A surface that mixes acidic side chains with hydrophobic ones poses a double problem: a binder has to cover the greasy parts without stranding a carboxylate away from water or a polar partner. The site here, mostly helical with adjoining loops, belongs to a transducer protein from Bacteroidaceae, and the binder is a nanobody. All structures and binding effects described are computed predictions, not measurements.

Target sequence: MAQNMMTMNRDDLLELKKRMENALDNDLLEDESFDINEFEEEVCTMEQDLEDYLPAARSSERKLITNILQLIAKVKDEYEFFDAAAERRALFPNGEDDY

Starting nanobody: QVQLQESGGGLEQPGGSLRLSCATSGVLLSLKSVGWYRQAPGKQRELVATFIRFGGTNYADFVEGRFTISRDNAKNTVYLQMNGLRPEDTAVYYCHATRREARLGLEYDYWGQGTQVTVSS

Predicted complex (target, then binder):
């Protein structure tokens, strides 16, 4: 079923890890140039990519990916990422939002 | 919105080299994929080379080891080093990127305006 093992780009993984560690070590919201909405979108899309890749990753890469996913979970908690699905359910219990 | 600006095209002789650059308006890691397509007159646009975020690179078979994609994350720039140029490589080369929307998982495509590569016969 997995026809090819994905060769992960380790430099990308380490850069993401560094960004998540920096977000936990510092309050990025103090920087006037910081855009929380872009940060949230960026983190969430990268999280989804990592979750999609995890089943095909080599064993050495799996540990790094799992560590990064744990860091992302902490970042989401620290920065109180917006849960748009939960808000839509509260505002529009029967259907789609107007947006 | 992702803006892509290519440069480095031009005229070259068979066997020569060119290096294309693509400056992006945002952080490269925020892109699901980024790379190069080309289109010769009267032909469909075709993949040349691309990076996949957290993954490897893909090259089209016609590249045959002659082109190398690379990037500089600090400069938000992707490069295509083109060696062993042939008249068949004459085309407009486009930088292309995709970005994934987290909410619905939709992917959006972004294209540069293109840079002409001409290899004399």

Residues are numbered sequentially along each chain, not by an antibody scheme. Mutations are always in the binder, and each design is compared with the parent sequence, the best one up to that point. At the start, F54 in CDR2 lies among target L13, L16, M46, L50 and Y53, with CDR1's L29 nearby. Binder R53 and R100 form salt bridges with target D49.

The predicted verdict on K32R with G56T is beneficial. In CDR1, K32 lies against target D49 and hydrogen-bonds to target Y53, whereas R32 forms a salt bridge with D49, a good partner for its guanidinium. In CDR2, T56 rests on target T7, which glycine hardly reaches. Either mutation could account for the gain, which comes despite binder R53 losing a backbone hydrogen bond to target Y53. Both enter the parent sequence.

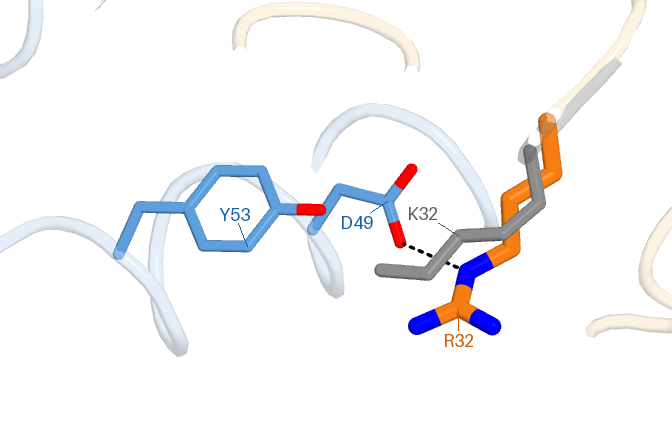
K32R beside target D49 and Y53, with the old side chain gray, the new one orange and target residues blue. These views use one predicted model apiece and draw its polar contacts as dashes; the discussion ignores those that don't recur across predictions.

If L29Y and R53S are made, binding is predicted to be far poorer. In the parent, L29 contacts target D12, E15, L16 and M46, while R53 hydrogen-bonds to target T45, lies on M46 and pairs with D49. The variant has no reliable pose. Serine cannot replace that salt bridge and tyrosine may crowd the leucine's site, but the two effects cannot be separated.

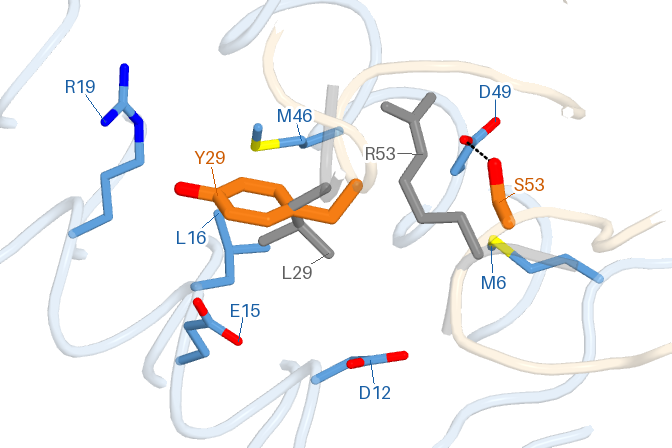
L29Y and R53S with target D12, E15, L16, R19, M46 and D49.

S30A with F54L yields a binder expected to grip much less firmly than the parent. S30 in CDR1 touches target E42, and the F54 ring fills the hydrophobic patch while the residue also makes backbone hydrogen bonds with target N9 and D12. No dependable pose emerges, and losing the ring is a plausible cause.

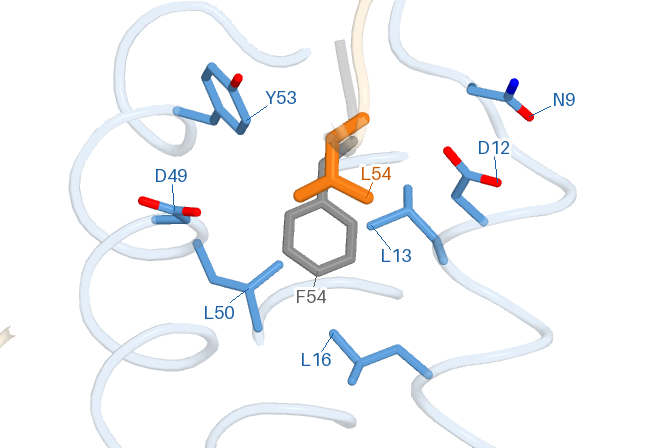
F54L among target N9, D12, L13, L16, L50 and Y53.

The predicted effect of F54L alone is a large reduction in binding. Again the complex cannot be placed with confidence, so S30A is not needed for the loss. In this parent, the smaller leucine apparently cannot stand in for a ring that spans target L13, L16, M46, L50 and Y53.

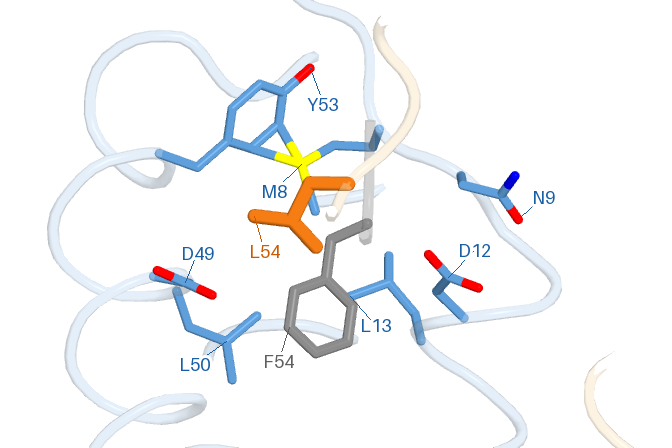
F54L with target M8, N9, D12, L13, L50 and Y53.

The variant carrying L28I, G55V and R100T is predicted to bind better. G55 in CDR2 only grazes target T7 and N9, but V55 sets a branched hydrophobic side chain against target M6, M8 and Y53, and neighbouring T56 gains a backbone-to-backbone hydrogen bond with target T7. In CDR3, T100 gives up the arginine's salt bridges to target D49 and D52 and just brushes T45. Position 28 in CDR1 has no steady contact either way. The valine is the likeliest contributor, though it is not isolated. All three mutations are kept.

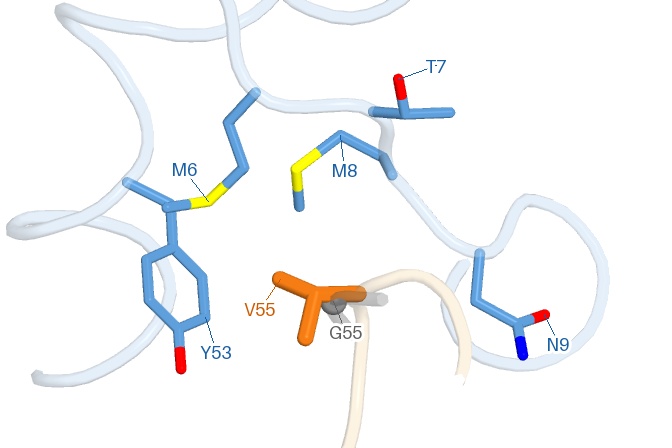
G55V with target M6, T7, M8, N9 and Y53.

A102V probably leaves the binder holding on about as tightly, by prediction. Both residues at this CDR3 position touch target C44 and T45. Valine also reaches Q48, and the backbone hydrogen bond moves from target E41 to T45. Binder R103 gains contact with target C44, but S30 loses target E42 and R53 its hydrogen bond to T45. Gains and losses seem to cancel, and the parent keeps alanine.

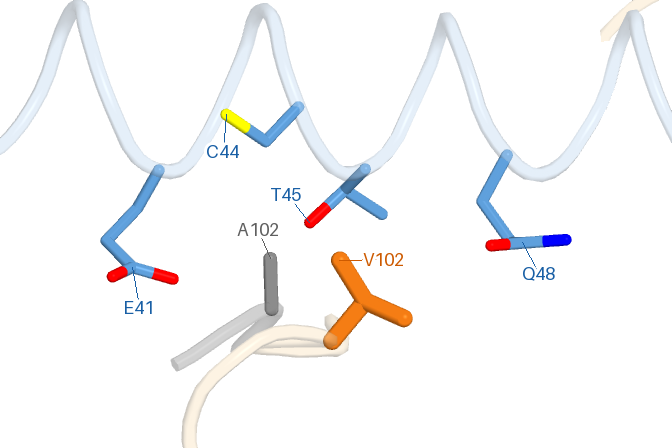
A102V with target E41, C44, T45 and Q48.

For L29V, R32P and T100I together, the computed verdict is strongly detrimental. No credible pose is found. In the parent, L29 lies on target D12, E15, L16 and R19, R32 pairs with target D49, and T100 scarcely meets the target. Proline is the leading suspect, since it removes a charge and restricts the CDR1 backbone, but the other mutations may contribute.

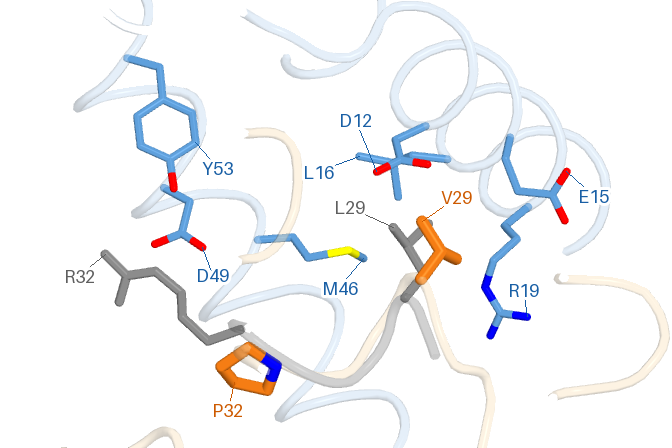
L29V and R32P with target D12, E15, L16, R19, D49 and Y53.

If R32F and F54I are made, binding is expected to be much weaker. F32 has no lasting contact in place of the salt bridge to target D49. I54 touches only target M8 and L16, losing the backbone hydrogen bonds and most of the ring's contacts. The binder shifts, bringing CDR1 against target E38, E41 and E42, while R53 leaves target T45 and M46 and T56 loses its backbone bond to T7. The new contacts evidently do not compensate.

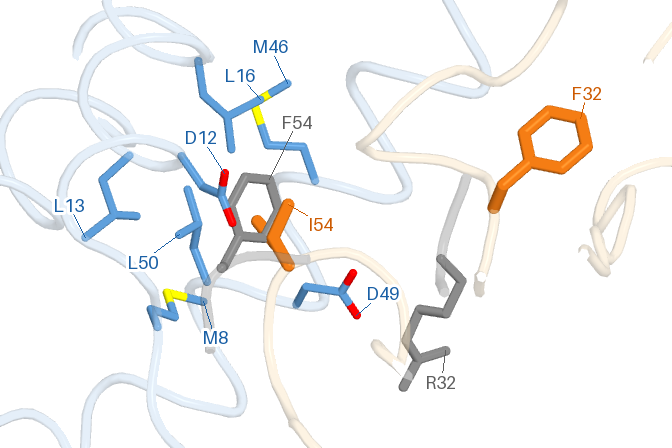
F54I and R32F with target M8, L13, L16, M46, D49 and L50.

I52V with F54I gives a binder predicted to hold the target far less firmly. I52 in CDR2 makes only glancing contact with target D12 and Y53, so the replacement of F54 looks the more disruptive change. Isoleucine branches close to the backbone and may fit the patch poorly, but there is no trustworthy pose to confirm this.

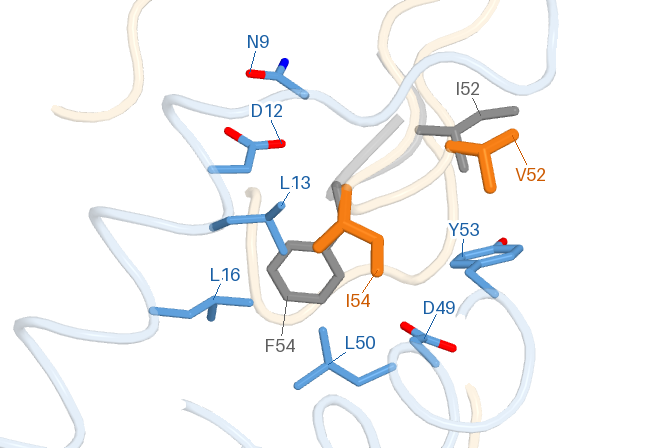
F54I and I52V with target N9, D12, L13, L16, L50 and Y53.

The computed effect of V27Y on binding is an improvement. In CDR1, valine barely reaches target R19, whereas tyrosine lies against both E15 and R19 and hydrogen-bonds to E15. A long ring with a polar tip suits these charged side chains, and this seems to outweigh the contacts lost between binder L29 and target L16 and between binder A102 and target C44. Y27 joins the parent sequence.

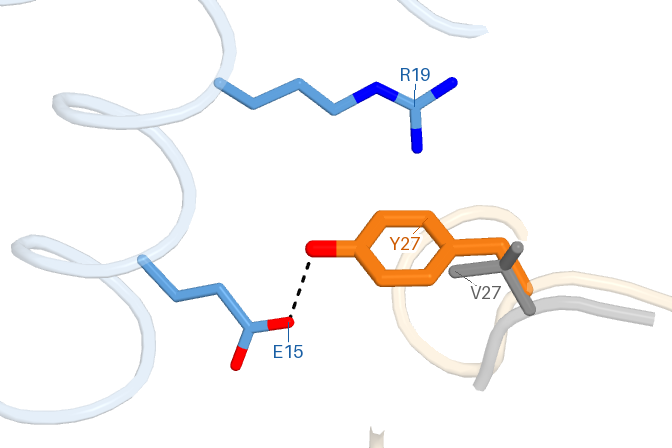
V27Y beside target E15 and R19.

The variant with L29R and F54L binds better, according to the prediction. R29 has no steady contact where leucine touched target D12 and E15. L54 keeps the backbone bond to target N9 and the contacts with M46, L50 and Y53, but lets go of D12, L13, L16 and D49. The pose shifts: binder R32 adds a salt bridge to target D52, while Y27 loses its hydrogen bond to target E15 and its contact with R19, and S30 leaves E42. Since F54L alone is strongly unfavorable in an earlier parent, leucine seems to depend on its surroundings, perhaps R29, the intervening mutations or both. The pair is carried forward.

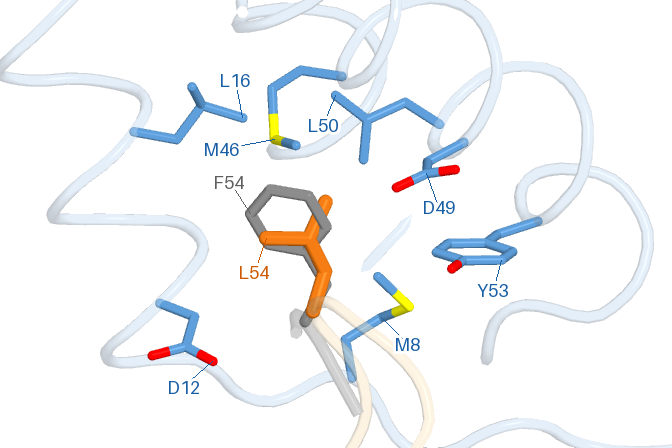
F54L with target M8, D12, L16, M46, L50 and Y53.

T56Y with L104W is expected to leave the binder much more loosely attached. No convincing pose results. Parental T56 touches target T7 and N9 and makes two hydrogen bonds to the T7 backbone, a close fit that a bulky tyrosine would struggle to copy. L104 in CDR3 has no steady contact, so any part played by tryptophan is unexplained.

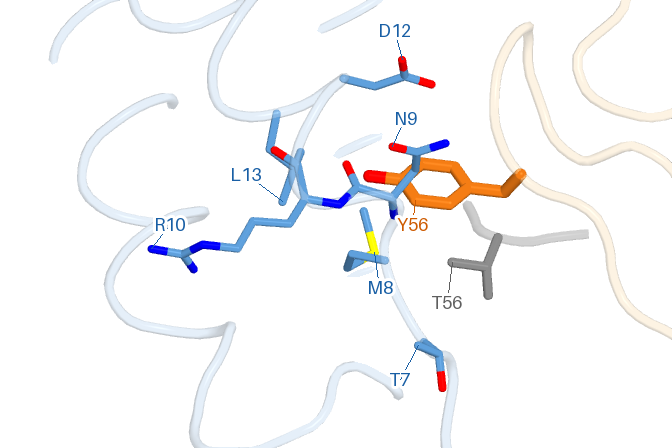
T56Y laid onto the parent's pose, with target T7, M8, N9 and R10.

The predicted verdict on T100S with G105F is strongly detrimental. In the current pose T100 rests on target Q48, whereas serine only skims E41 and T45. In CDR3, F105 reaches target A84 where glycine grazed Q48, and binder L54 picks up target L13. However, binder A102 and L106 both lose their backbone hydrogen bonds to Q48, and R32 leaves target Y53. The added hydrophobic contact seems a poor exchange for that anchoring.

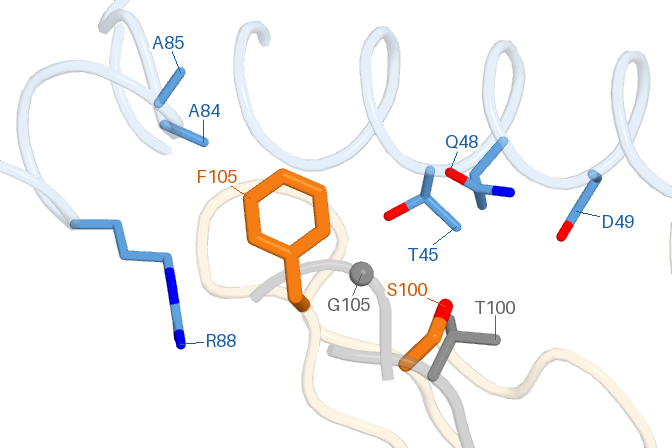
T100S and G105F with target T45, Q48, D49 and A84.

If T100H and R103W are made, binding is predicted to be far poorer. H100 still touches target Q48, and W103 in CDR3 adds target A84 to the arginine's contact with F82. Yet the same two backbone bonds to Q48 disappear, as does the contact between binder R32 and target Y53. The larger rings may displace the loop, though neither is tested alone.

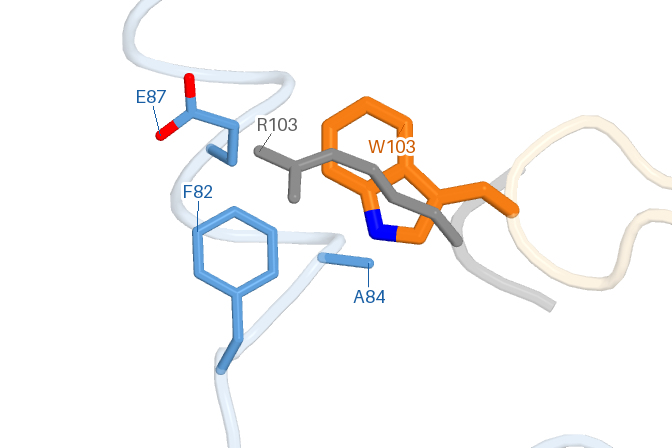
R103W with target F82, A84 and E87.

R103N with L106D yields a binder expected to grip far less firmly. In the parent, R103 lies on target F82 and L106 in CDR3 makes a backbone hydrogen bond to target Q48. The variant cannot be positioned reliably. Removing a positive charge and adding a negative one is plausibly costly against so acidic a target.

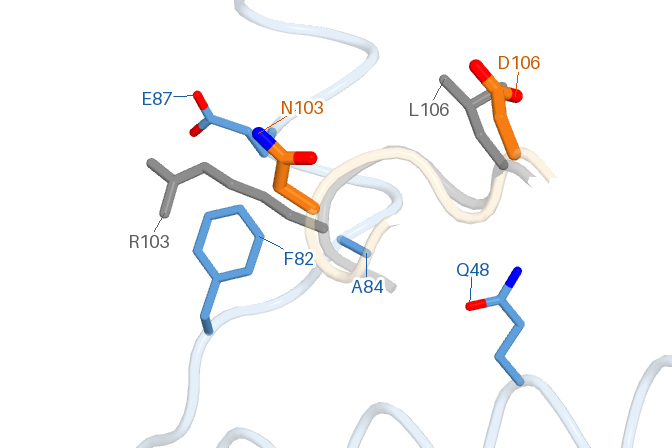
R103N and L106D laid onto the parent's pose, with target Q48, F82, A84 and E87.

The modelled effect of T56G, T100R and A102P is a large reduction in binding. Glycine forfeits the threonine's hold on target T7 and N9. R100 regains salt bridges to target D49 and D52, but binder R32 loses D52 and Y53, suggesting that the arginines compete. P102 trades target C44 for E41 and T45 while keeping its backbone bond to Q48. Binder R29 also comes close to the like-charged target R19. Any of these changes could contribute to the loss.

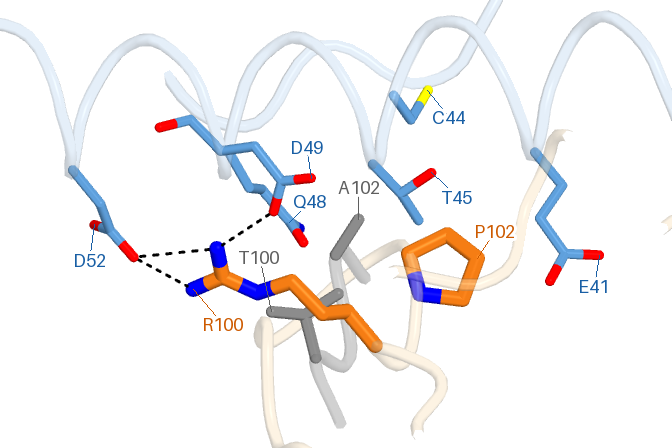
A102P and T100R with target E41, C44, T45, Q48, D49 and D52.

The L54F variant is predicted to bind much worse. The restored ring recovers target D12, L13, L16 and D49, but three other contacts go: binder R32 with target Y53, V55 with M8, and T100 with Q48. Phenylalanine touches more, yet apparently unseats the arrangement that forms around leucine. The preference at this position is thus the reverse of that in the earlier parent.

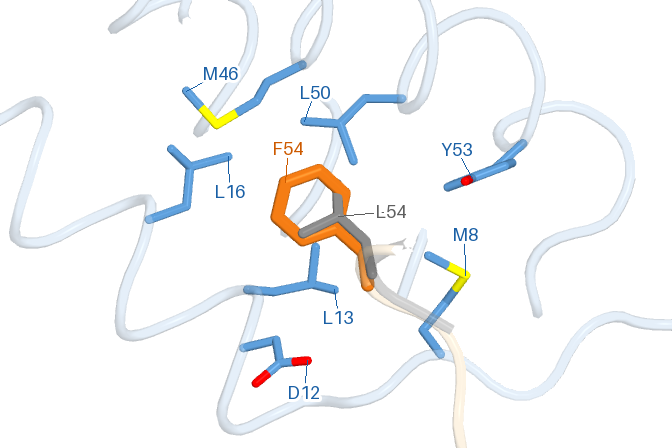
L54F among target M8, D12, L13, L16, M46, L50 and Y53.

The best design overall carries V27Y, L28I, L29R, K32R, F54L, G55V, G56T and R100T. It is predicted to bind far better than the starting nanobody, with a confidently modelled interface.

Final sequence: QVQLQESGGGLEQPGGSLRLSCATSGYIRSLRSVGWYRQAPGKQRELVATFIRLVTTNYADFVEGRFTISRDNAKNTVYLQMNGLRPEDTAVYYCHATRTEARLGLEYDYWGQGTQVTVSS

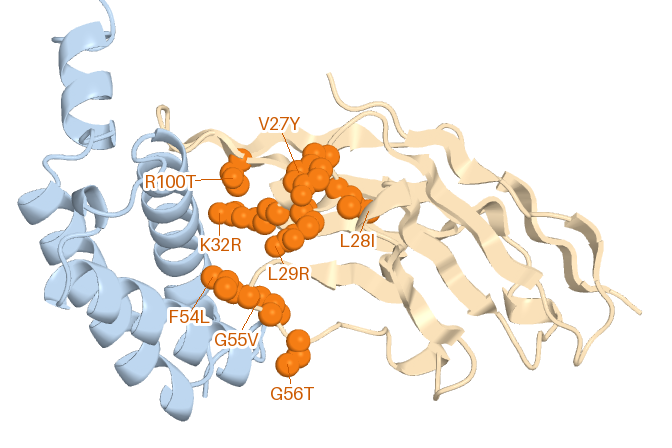
The final complex, with the target pale blue, the binder pale orange and side chains that differ from the start as orange spheres.

The predictions favor an interface centred on CDR2, with hydrophobic side chains against the target's nonpolar patch: I52 on target Y53, L54 on M46, L50 and Y53, and V55 on M6, M8 and Y53. The binder's backbone bonds to target N9 and T7, where the small, polar T56 fits well. Position 54 has to match the pose, with phenylalanine preferred early and leucine in the final setting. The acidic residues call for arginines, R32 for target D49 and D52 and R53 for D49. In CDR3, the favored arrangement has a compact T100 on target Q48, backbone hydrogen bonds from A102 and L106 to that same residue, and R103 on F82. Y27 helps when introduced, though it is not among the final contacts.

The predictions disfavor designs that remove the arginine at 32 or 53, put isoleucine at 54, replace T56, or add bulky rings or an acidic residue to CDR3, although all of this evidence comes from combined mutations. Extra contact at one position is worth little here if it costs the hold on target Q48 and Y53.